A surface that mixes greasy side chains, exposed backbone and charges of both signs is awkward to bind, because a polar group that gives up water needs a new partner. Such is the site considered here, on an acyl-CoA thioester hydrolase from Betaproteobacteria. Every structure and binding outcome below is a prediction, with no experimental measurement behind it.

The target sequence: MPSVFTWNVRVYYEDTDAGGIVYHANYLKFFERARTEWLRATGIDHQALKQLHDAALVVKSISTDYHAPAKLDDTLKLTLSIEKLGRASIVFLQQAWCGDTLLNTARVKIGCVDAALRPRALPDALSNSLAASTRAN

The starting binder, a nanobody: EVQLVESGGGVVQPGGSLRLSCAASGSFSNVVSMAWYRQAPGKQRELVALILSDGTTDSADSVKGRFTISRVNAKDTVYLQMNSLRPEDTALYYCYMGVKREGSINDYWGQGTLVTVSS

Co-folded model of the target and the binder:
């Protein structure tokens, strides 16, 4: 079964527009928080990547579909799974839910780069950990 | 509250060995990572080595081949075997454990154990 990471956020007043619903760009920020917490949960956070390997993860592209709105005080369940794992890249499938209602679907392509921003392979410790979590069994 | 307690620090000659150990004073339910950091006087704290719950290890280039991190799977205990010690390894060594609680990762730090490498 595929591994799905979850992270909950509450919609605060600052996240909404004048009509009281979440401004569309703020979903990108919610998804970034989920990716950061996902990385920490692997045990190999952004600082470890930099210090041990001089490596960083950068967003290459994002596509999103907006299905339904969220409102002030809603609790959103953010889901994250790996759709594709490459040698130097990761494609995440990220969704935002309020209860059983799907609000937003995003595909986020991440690239691994060195200090000169040149593509590089994911460090072995990270890629091996991720390969184990994506294995169908 | 659970605390991390390091031991095994001391004074050693260059080329010598030390084994650091760190144990939690109780038990954690979900440790995702354990690590050793060090801080030399006047320097920023740096990551030395880490070990994940699945046994995967990683370490800084400066210590590869000389330092080995290991853990006891049945206990919240982590070790750092330090061989071929050099004066530049002199630092305060900190134990770290990352623990998943209530959906987030909580950081736990020891108070540190001093390693001095002097000729």
């Amino acid at each position: 079964m595929p591994s799905v990471f979850t992270w909950n956020v509450r919609v605060y007043y600052e996240d909404t527009d004048a009509g009281g619903i979440v401004y569309h760009a703020n979903y990108l920020k919610f998804f970034e928080r989920a990716r950061t917490e996902w990385l920490r949960a692997t045990g190999i956070d952004h600082q470890a990547l930099k210090q041990l390997h001089d490596a960083a993860l950068v967003v290459k592209s994002i596509s999103t579909d907006y299905h339904a709105p969220a409102k002030l005080d809603d609790t959103l369940k953010l889901t994250l799974s790996i759709e594709k794992l490459g040698r130097a890249s990761i494609v995440f499938l990220q969704q935002a839910w309020c209860g059983d209602t799907l609000l937003n679907t995003a595909r986020v392509k991440i690239g691994c780069v060195d200090a000169a921003l040149r593509p590089r392979a994911l460090p072995d410790a990270l890629s091996n950990s991720l390969a184990a979590s994506t294995r169908a069994n | 509250e659970v605390q991390l307690v390091e031991s095994g620090g001391g004074v050693v000659q260059p080329g010598g060995s030390l084994r650091l150990s760190c144990a939690a004073s109780g038990s954690f339910s979900n440790v995702v990572s354990m690590a050793w950091y060090r801080q030399a006087p006047g320097k920023q704290r740096e990551l030395v080595a880490l070990i994940l719950s699945d046994g995967t290890t990683d370490s800084a280039d400066s210590v590869k081949g000389r330092f080995t991190i290991s853990r006891v799977n049945a206990k919240d205990t982590v070790y750092l075997q330090m061989n071929s010690l050099r004066p530049e390894d002199t630092a305060l060594y900190y134990c770290y454990m990352g623990v998943k609680r209530e959906g987030s990762i909580n950081d736990y730090w020891g108070q540190g154990t001093l390693v001095t490498v002097s000729s």

Numbering runs sequentially along each chain, without an antibody scheme. As modelled, the binder's CDR3 loop lies by target Trp7, Arg40 and Ala41, and its CDR1 by Gly43. CDR2 and framework Leu47 together cover target Ile44, Ala48, Gln51, Leu52, His53 and Ala125. Each variant is built on the current lead and compared with it, beginning with this design.

Is it true that D54V leaves predicted binding unaffected? No, it drops sharply. Binder Asp54, in CDR2, only grazes target Ser129, yet with valine the complex cannot be modelled reliably. So faint a contact does not explain the loss, though aspartate may help shape the binder's own loop.

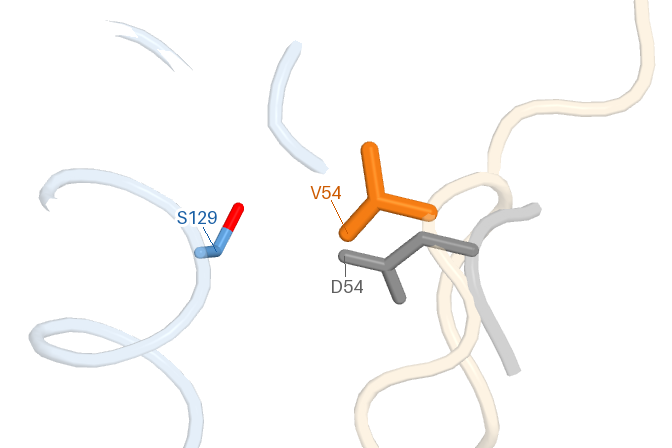
D54V beside target Ser129, with the old side chain gray, the new one orange and target residues blue, as in all the close-ups. Here and below, any dashes link polar atoms that lie close in one sampled model; the text goes by what most predictions agree on, which may be fewer bonds.

Does L50Y/L52H/I105T reduce the binder's predicted hold? Yes, greatly. In CDR2, binder Leu50 rests on target Leu52, and binder Leu52 on Gly43 and Ile44. In CDR3, Ile105 lies against target Arg40 and Ala41. No dependable pose emerges for the variant. More polar side chains may suit these greasy contacts poorly, but no single swap can be blamed.

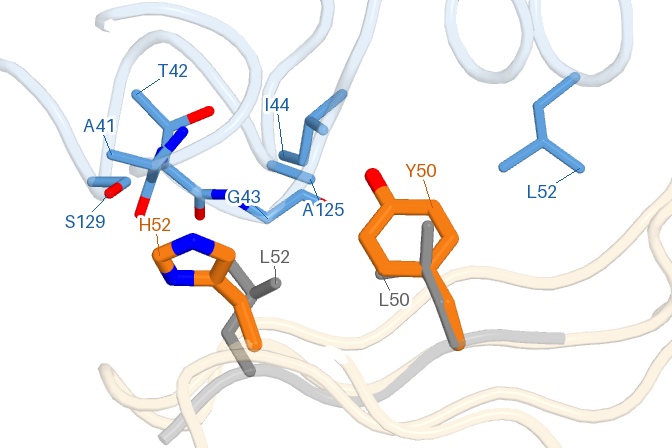
L50Y/L52H, overlaid on the earlier pose, near target Gly43, Ile44 and Leu52.

Compared with the current lead, does L52P/D58L/G103S have better predicted binding? No, it is far worse, and the binder's placement becomes uncertain. Proline could distort CDR2, while leucine cannot reproduce the hydrogen bond from binder Asp58 to target His53. The CDR3 swap replaces a glycine that just brushes target Trp7. Any of these might contribute.

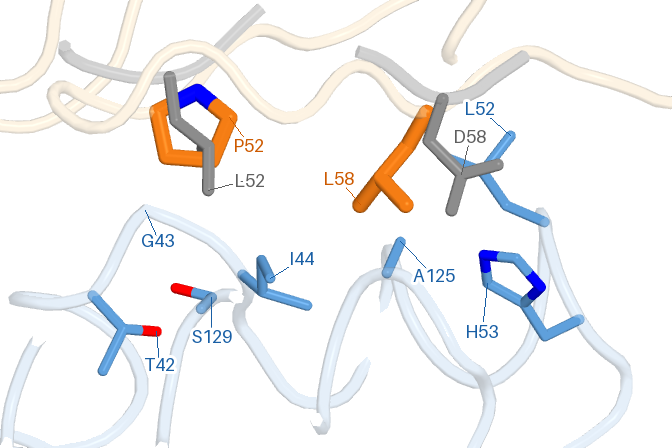
L52P/D58L near target Gly43, Ile44, Leu52 and His53.

Does V32I/S104T/D107T improve the predicted affinity? No, it falls steeply, leaving no trustworthy pose. Binder Val32, in CDR1, skims target Arg40, Ala41 and Gly43, and Ser104, in CDR3, leans on Trp7. Both swaps there add just one carbon. The loss of binder Asp107's salt bridge to Arg40 is a likelier suspect, although this variant cannot isolate it.

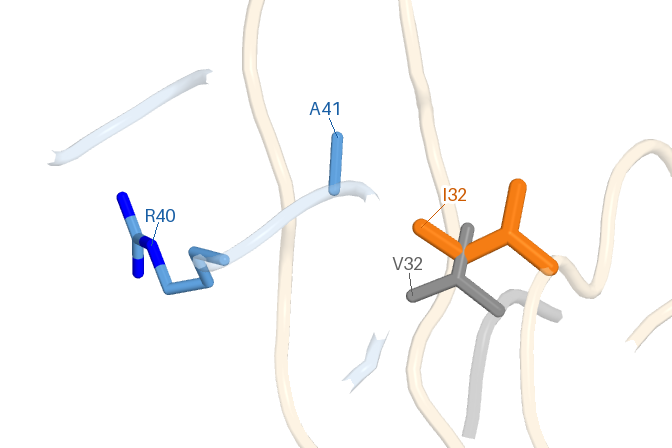
V32I beside target Arg40 and Ala41.

What does V32E do to the modelled strength of the complex? It weakens it greatly. A negative charge near target Arg40 might look attractive, yet the binder no longer settles in a clear position. Valine's light contacts say little about why; perhaps glutamate is too long or too polar for the space beside target Ala41 and Gly43.

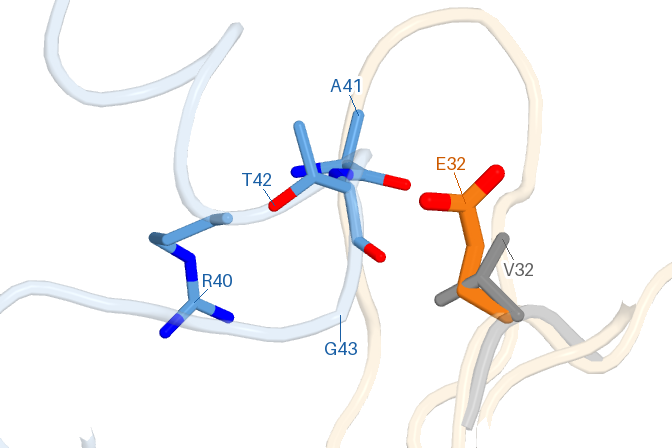
V32E, overlaid on the earlier pose, beside target Arg40, Ala41 and Gly43.

With I105P, is predicted binding tightened or loosened? Loosened, by the look of it. Besides touching target Arg40 and Ala41, binder Ile105 hydrogen bonds to Arg40 through its backbone. Proline restricts the backbone and has no amide hydrogen, which may disturb that arrangement and account for the lack of a convincing pose.

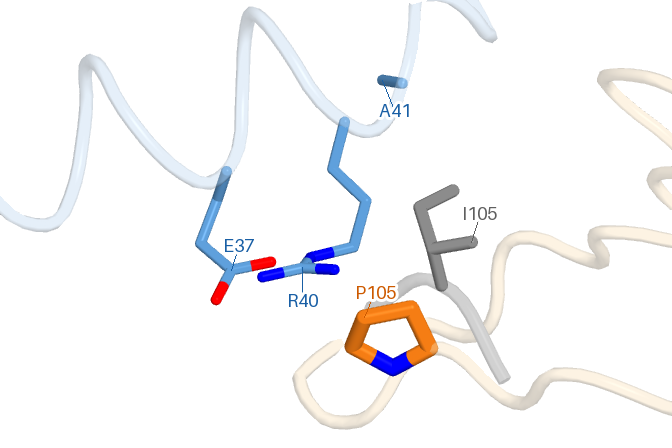
I105P near target Glu37, Arg40 and Ala41.

Would L50G/T57I/D58E leave computed binding unaffected? No, it would drop. All three swaps lie in CDR2. Glycine removes the side chain covering target Leu52, isoleucine replaces a threonine at the fringe of Ala125, and glutamate lengthens the acid that bonds to His53. Lost packing is a plausible cause, but the pose is too uncertain to say.

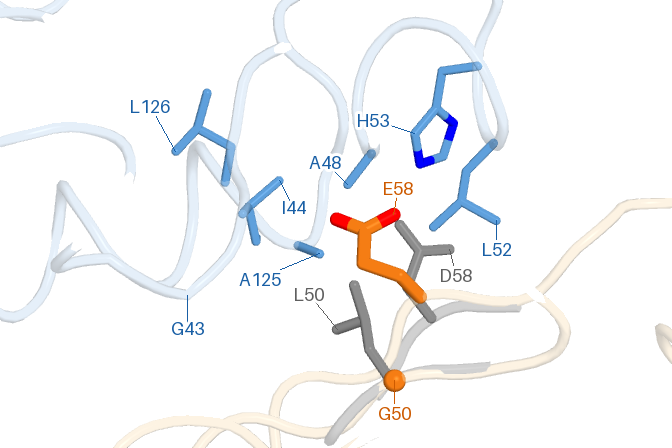
L50G/D58E, overlaid on the earlier pose, near target Leu52, His53 and Ala125.

Does L52R/S59Q/G103E reduce the expected hold on the target? Yes, severely, and no credible complex is modelled. Arginine brings charge to where binder Leu52 covers target Gly43 and Ile44, which may be costly. Binder Ser59 and Gly103 have only glancing contacts, with target Leu52 and Trp7 respectively, and their share of the effect is unknown. The starting design is still the current lead.

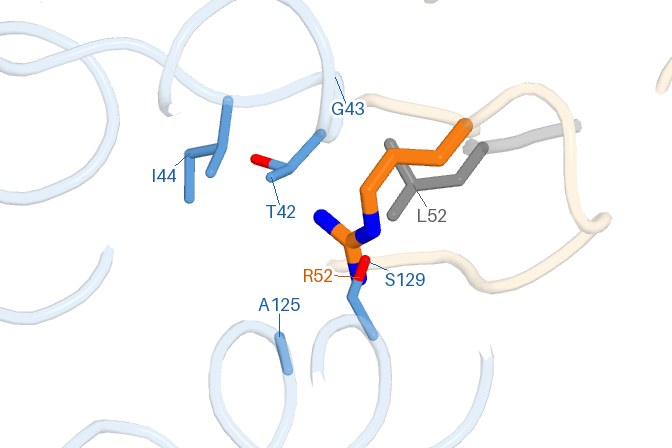
L52R near target Gly43, Ile44 and Ala125.

Against the current lead, does G103N show improved predicted binding? Yes, it does. Where glycine hardly reaches target Trp7, asparagine lies against Trp7 and Asn8 and hydrogen bonds to the backbone of Asn8. Binder Lys100 also gains contact with target Ala41, while Ser104 loses its packing on Trp7. A side chain here may help seat CDR3 along the target strand. G103N is carried forward.

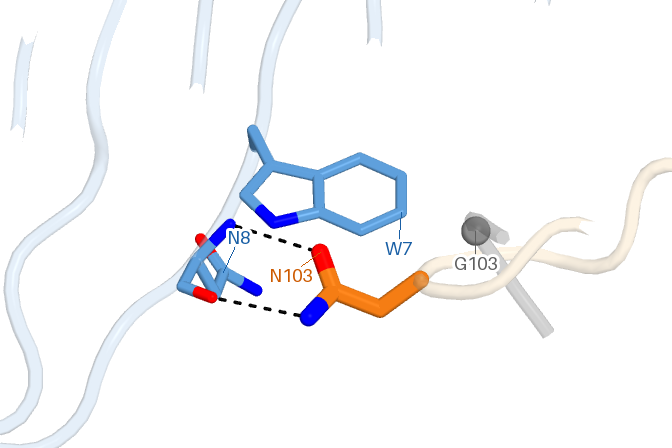
G103N beside target Trp7 and Asn8.

Does G98R improve the binder's computed affinity? Yes, by a large margin. Binder Gly98, in CDR3, has no lasting contact with the target. Arginine forms a salt bridge with target Asp45 and hydrogen bonds to the backbone of Arg40, Gly43 and Ile44. Where a helix gives way to a loop, as here, backbone carbonyls are often free to accept such bonds, which probably outweighs the nearby positive charge of Arg40.

The neighbors adjust too: binder Val32 settles on target Gly43, Ser33 bonds to its backbone, and Ile105 reaches Glu37, though Asn103 slips off Trp7. This variant becomes the current lead.

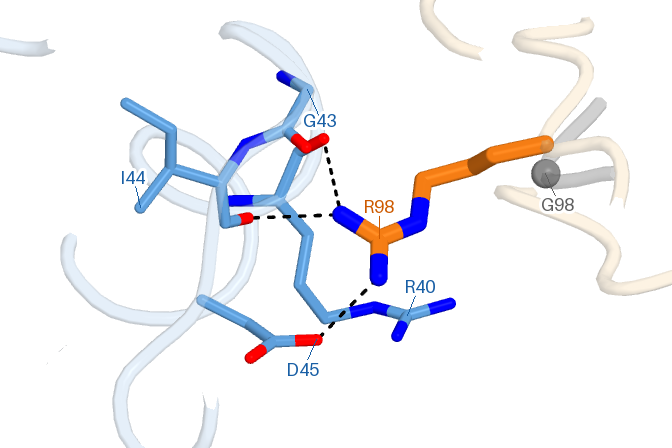
G98R among target Arg40, Gly43, Ile44 and Asp45.

What does D58M/S59M/I105L do to the complex's predicted strength? It weakens it. Binder Met58 touches target Ile44, Leu52 and Ala125 but gives up the hydrogen bond to His53, and Met59 remains as peripheral as serine. Leu105 lacks isoleucine's Trp7 contact and backbone bond to Arg40, while binder Leu50 comes off target Leu52. The added greasy surface apparently fails to repay these combined losses.

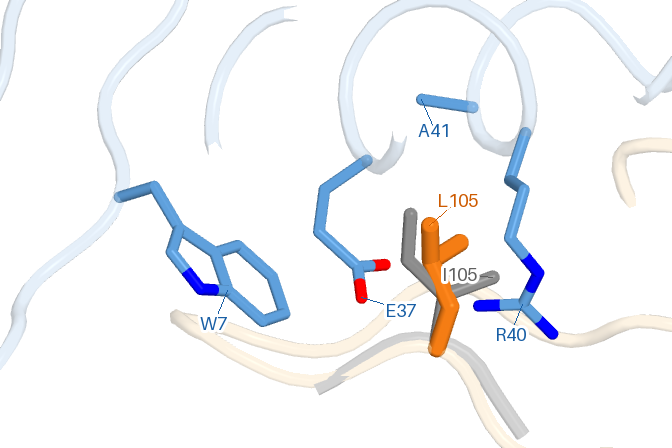
I105L near target Trp7, Glu37, Arg40 and Ala41.

With N103R, is modelled binding tighter or looser? Seemingly neither. Arginine only skirts target Trp7 and Asn8 and lacks asparagine's hydrogen bond to the Asn8 backbone. That bond therefore looks dispensable, and the earlier gain may owe something simply to replacing a flexible glycine. The current lead keeps Asn103.

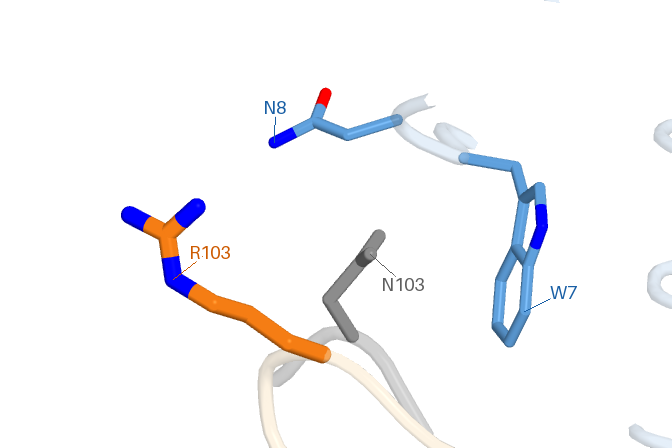
N103R beside target Trp7 and Asn8.

Is it true that S33V/I105N/N106D leaves predicted binding unchanged? No, it rises. Binder Val33, in CDR1, stays against target Gly43 without serine's hydrogen bond. Asn105 loses the Trp7 contact but keeps Ala41 and the backbone bond to Arg40, and adds hydrogen bonds to both the side chain and backbone of Glu37. Position 106 has no persistent target contact before or after. A neutral amide plausibly suits the charged helix face, but credit belongs to the set, and all three swaps join the current lead.

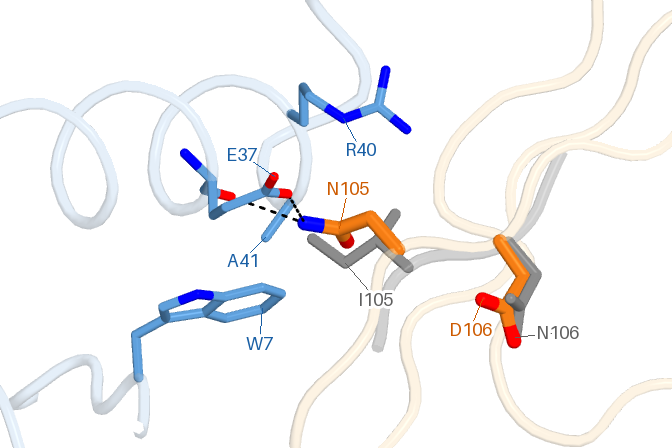
I105N/N106D near target Trp7, Glu37, Arg40 and Ala41.

Does D107Q reduce the computed hold on the target? Yes, it does. Binder Asp107 forms a salt bridge with target Arg40, whereas neutral glutamine finds no stable partner. Binder Arg98 also loses its bond to the Ile44 backbone, and Asn105 its backbone bond to Arg40. The charge pair appears to steady the surrounding network.

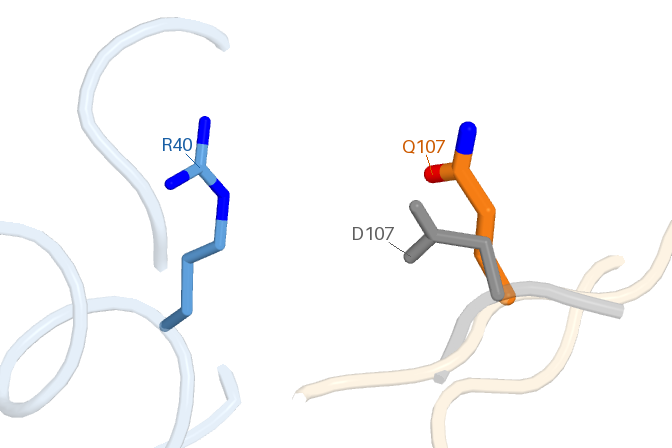
D107Q beside target Arg40.

Compared with the current lead, does L52I have better predicted binding? No, it is about on a par. Isoleucine at this CDR2 position keeps leucine's contact with target Gly43 and drops the one with Ile44. A similarly sized nonpolar side chain seems sufficient, and the current lead retains leucine.

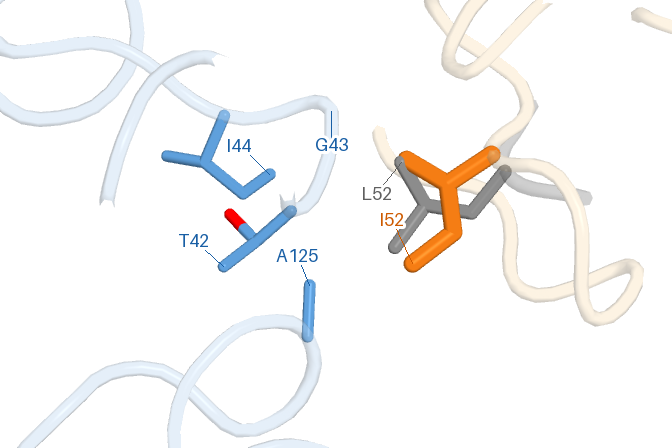
L52I near target Gly43 and Ile44.

Does V33D improve the expected affinity? No, it drops heavily. Aspartate still sits against target Gly43, but binder Val32 loses that contact and Arg98 loses its bond to the Ile44 backbone. Serine and valine are both accommodated here, so charge is the likely problem: a carboxylate may be repelled by backbone carbonyls or draw Arg98 aside.

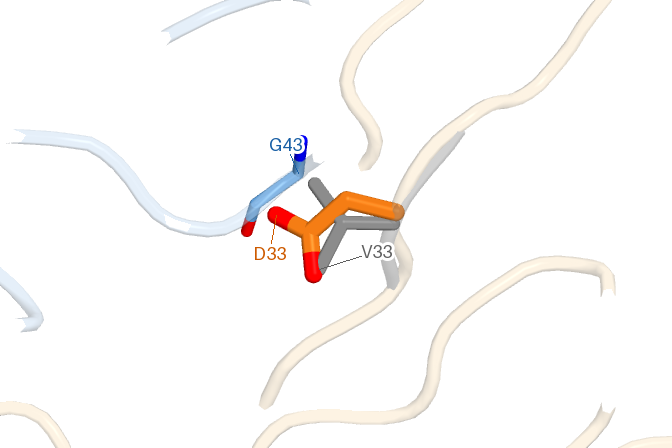
V33D beside target Gly43.

What does D58E/S104N/N105D do to the modelled complex? It weakens it greatly. Binder Glu58 preserves the hydrogen bond to target His53, and Asn104, like serine, scarcely meets Trp7. Asp105 gains a salt bridge to Arg40 but forfeits asparagine's hydrogen bonds and puts negative charge beside Glu37. Binder Val32 and Lys100 also lose contact with target Ala41 and Phe5, respectively. Repulsion from Glu37 is a reasonable explanation, though the swaps are not separated.

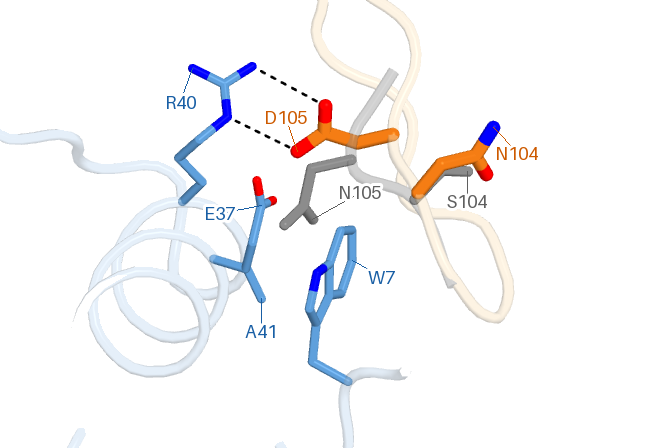
S104N/N105D near target Trp7, Glu37, Arg40 and Ala41.

The best design overall carries S33V/G98R/G103N/I105N/N106D. It is predicted to bind far better than the start, with a confidently modelled interface.

Its sequence: EVQLVESGGGVVQPGGSLRLSCAASGSFSNVVVMAWYRQAPGKQRELVALILSDGTTDSADSVKGRFTISRVNAKDTVYLQMNSLRPEDTALYYCYMRVKRENSNDDYWGQGTLVTVSS

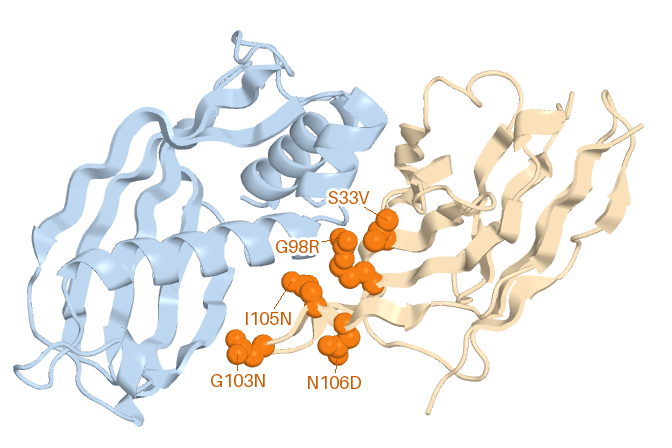
The whole final complex, with the target pale blue, the binder pale orange and side chains that differ from the start as orange spheres.

The predictions favor a polar CDR3 network on the target stretch from Glu37 to Asp45. Its clearest elements are binder Arg98, which pairs with Asp45 and the exposed backbone, and Asp107, which pairs with Arg40. A neutral amide at binder position 105 fits beside Glu37, although that evidence comes from combined swaps. At position 103, by the target strand, asparagine and arginine serve about equally, and Lys100 rests on target Phe5 and Ala41.

Around that network, the models favor compact, uncharged contacts: binder Val32 and Val33 over target Gly43, leucine or isoleucine at binder position 52, and Leu47 and Leu50 against target Leu52. Binder Thr56 meets target Ala125, and Asp58 supplies a hydrogen bond to His53, though neither is tested alone.

The predictions argue against acids at binder positions 32 and 33, proline and probably aspartate at 105, valine in place of Asp54, and removing the charge at 107. Added charge is favored where it meets complementary groups without disturbing the neighboring bonds.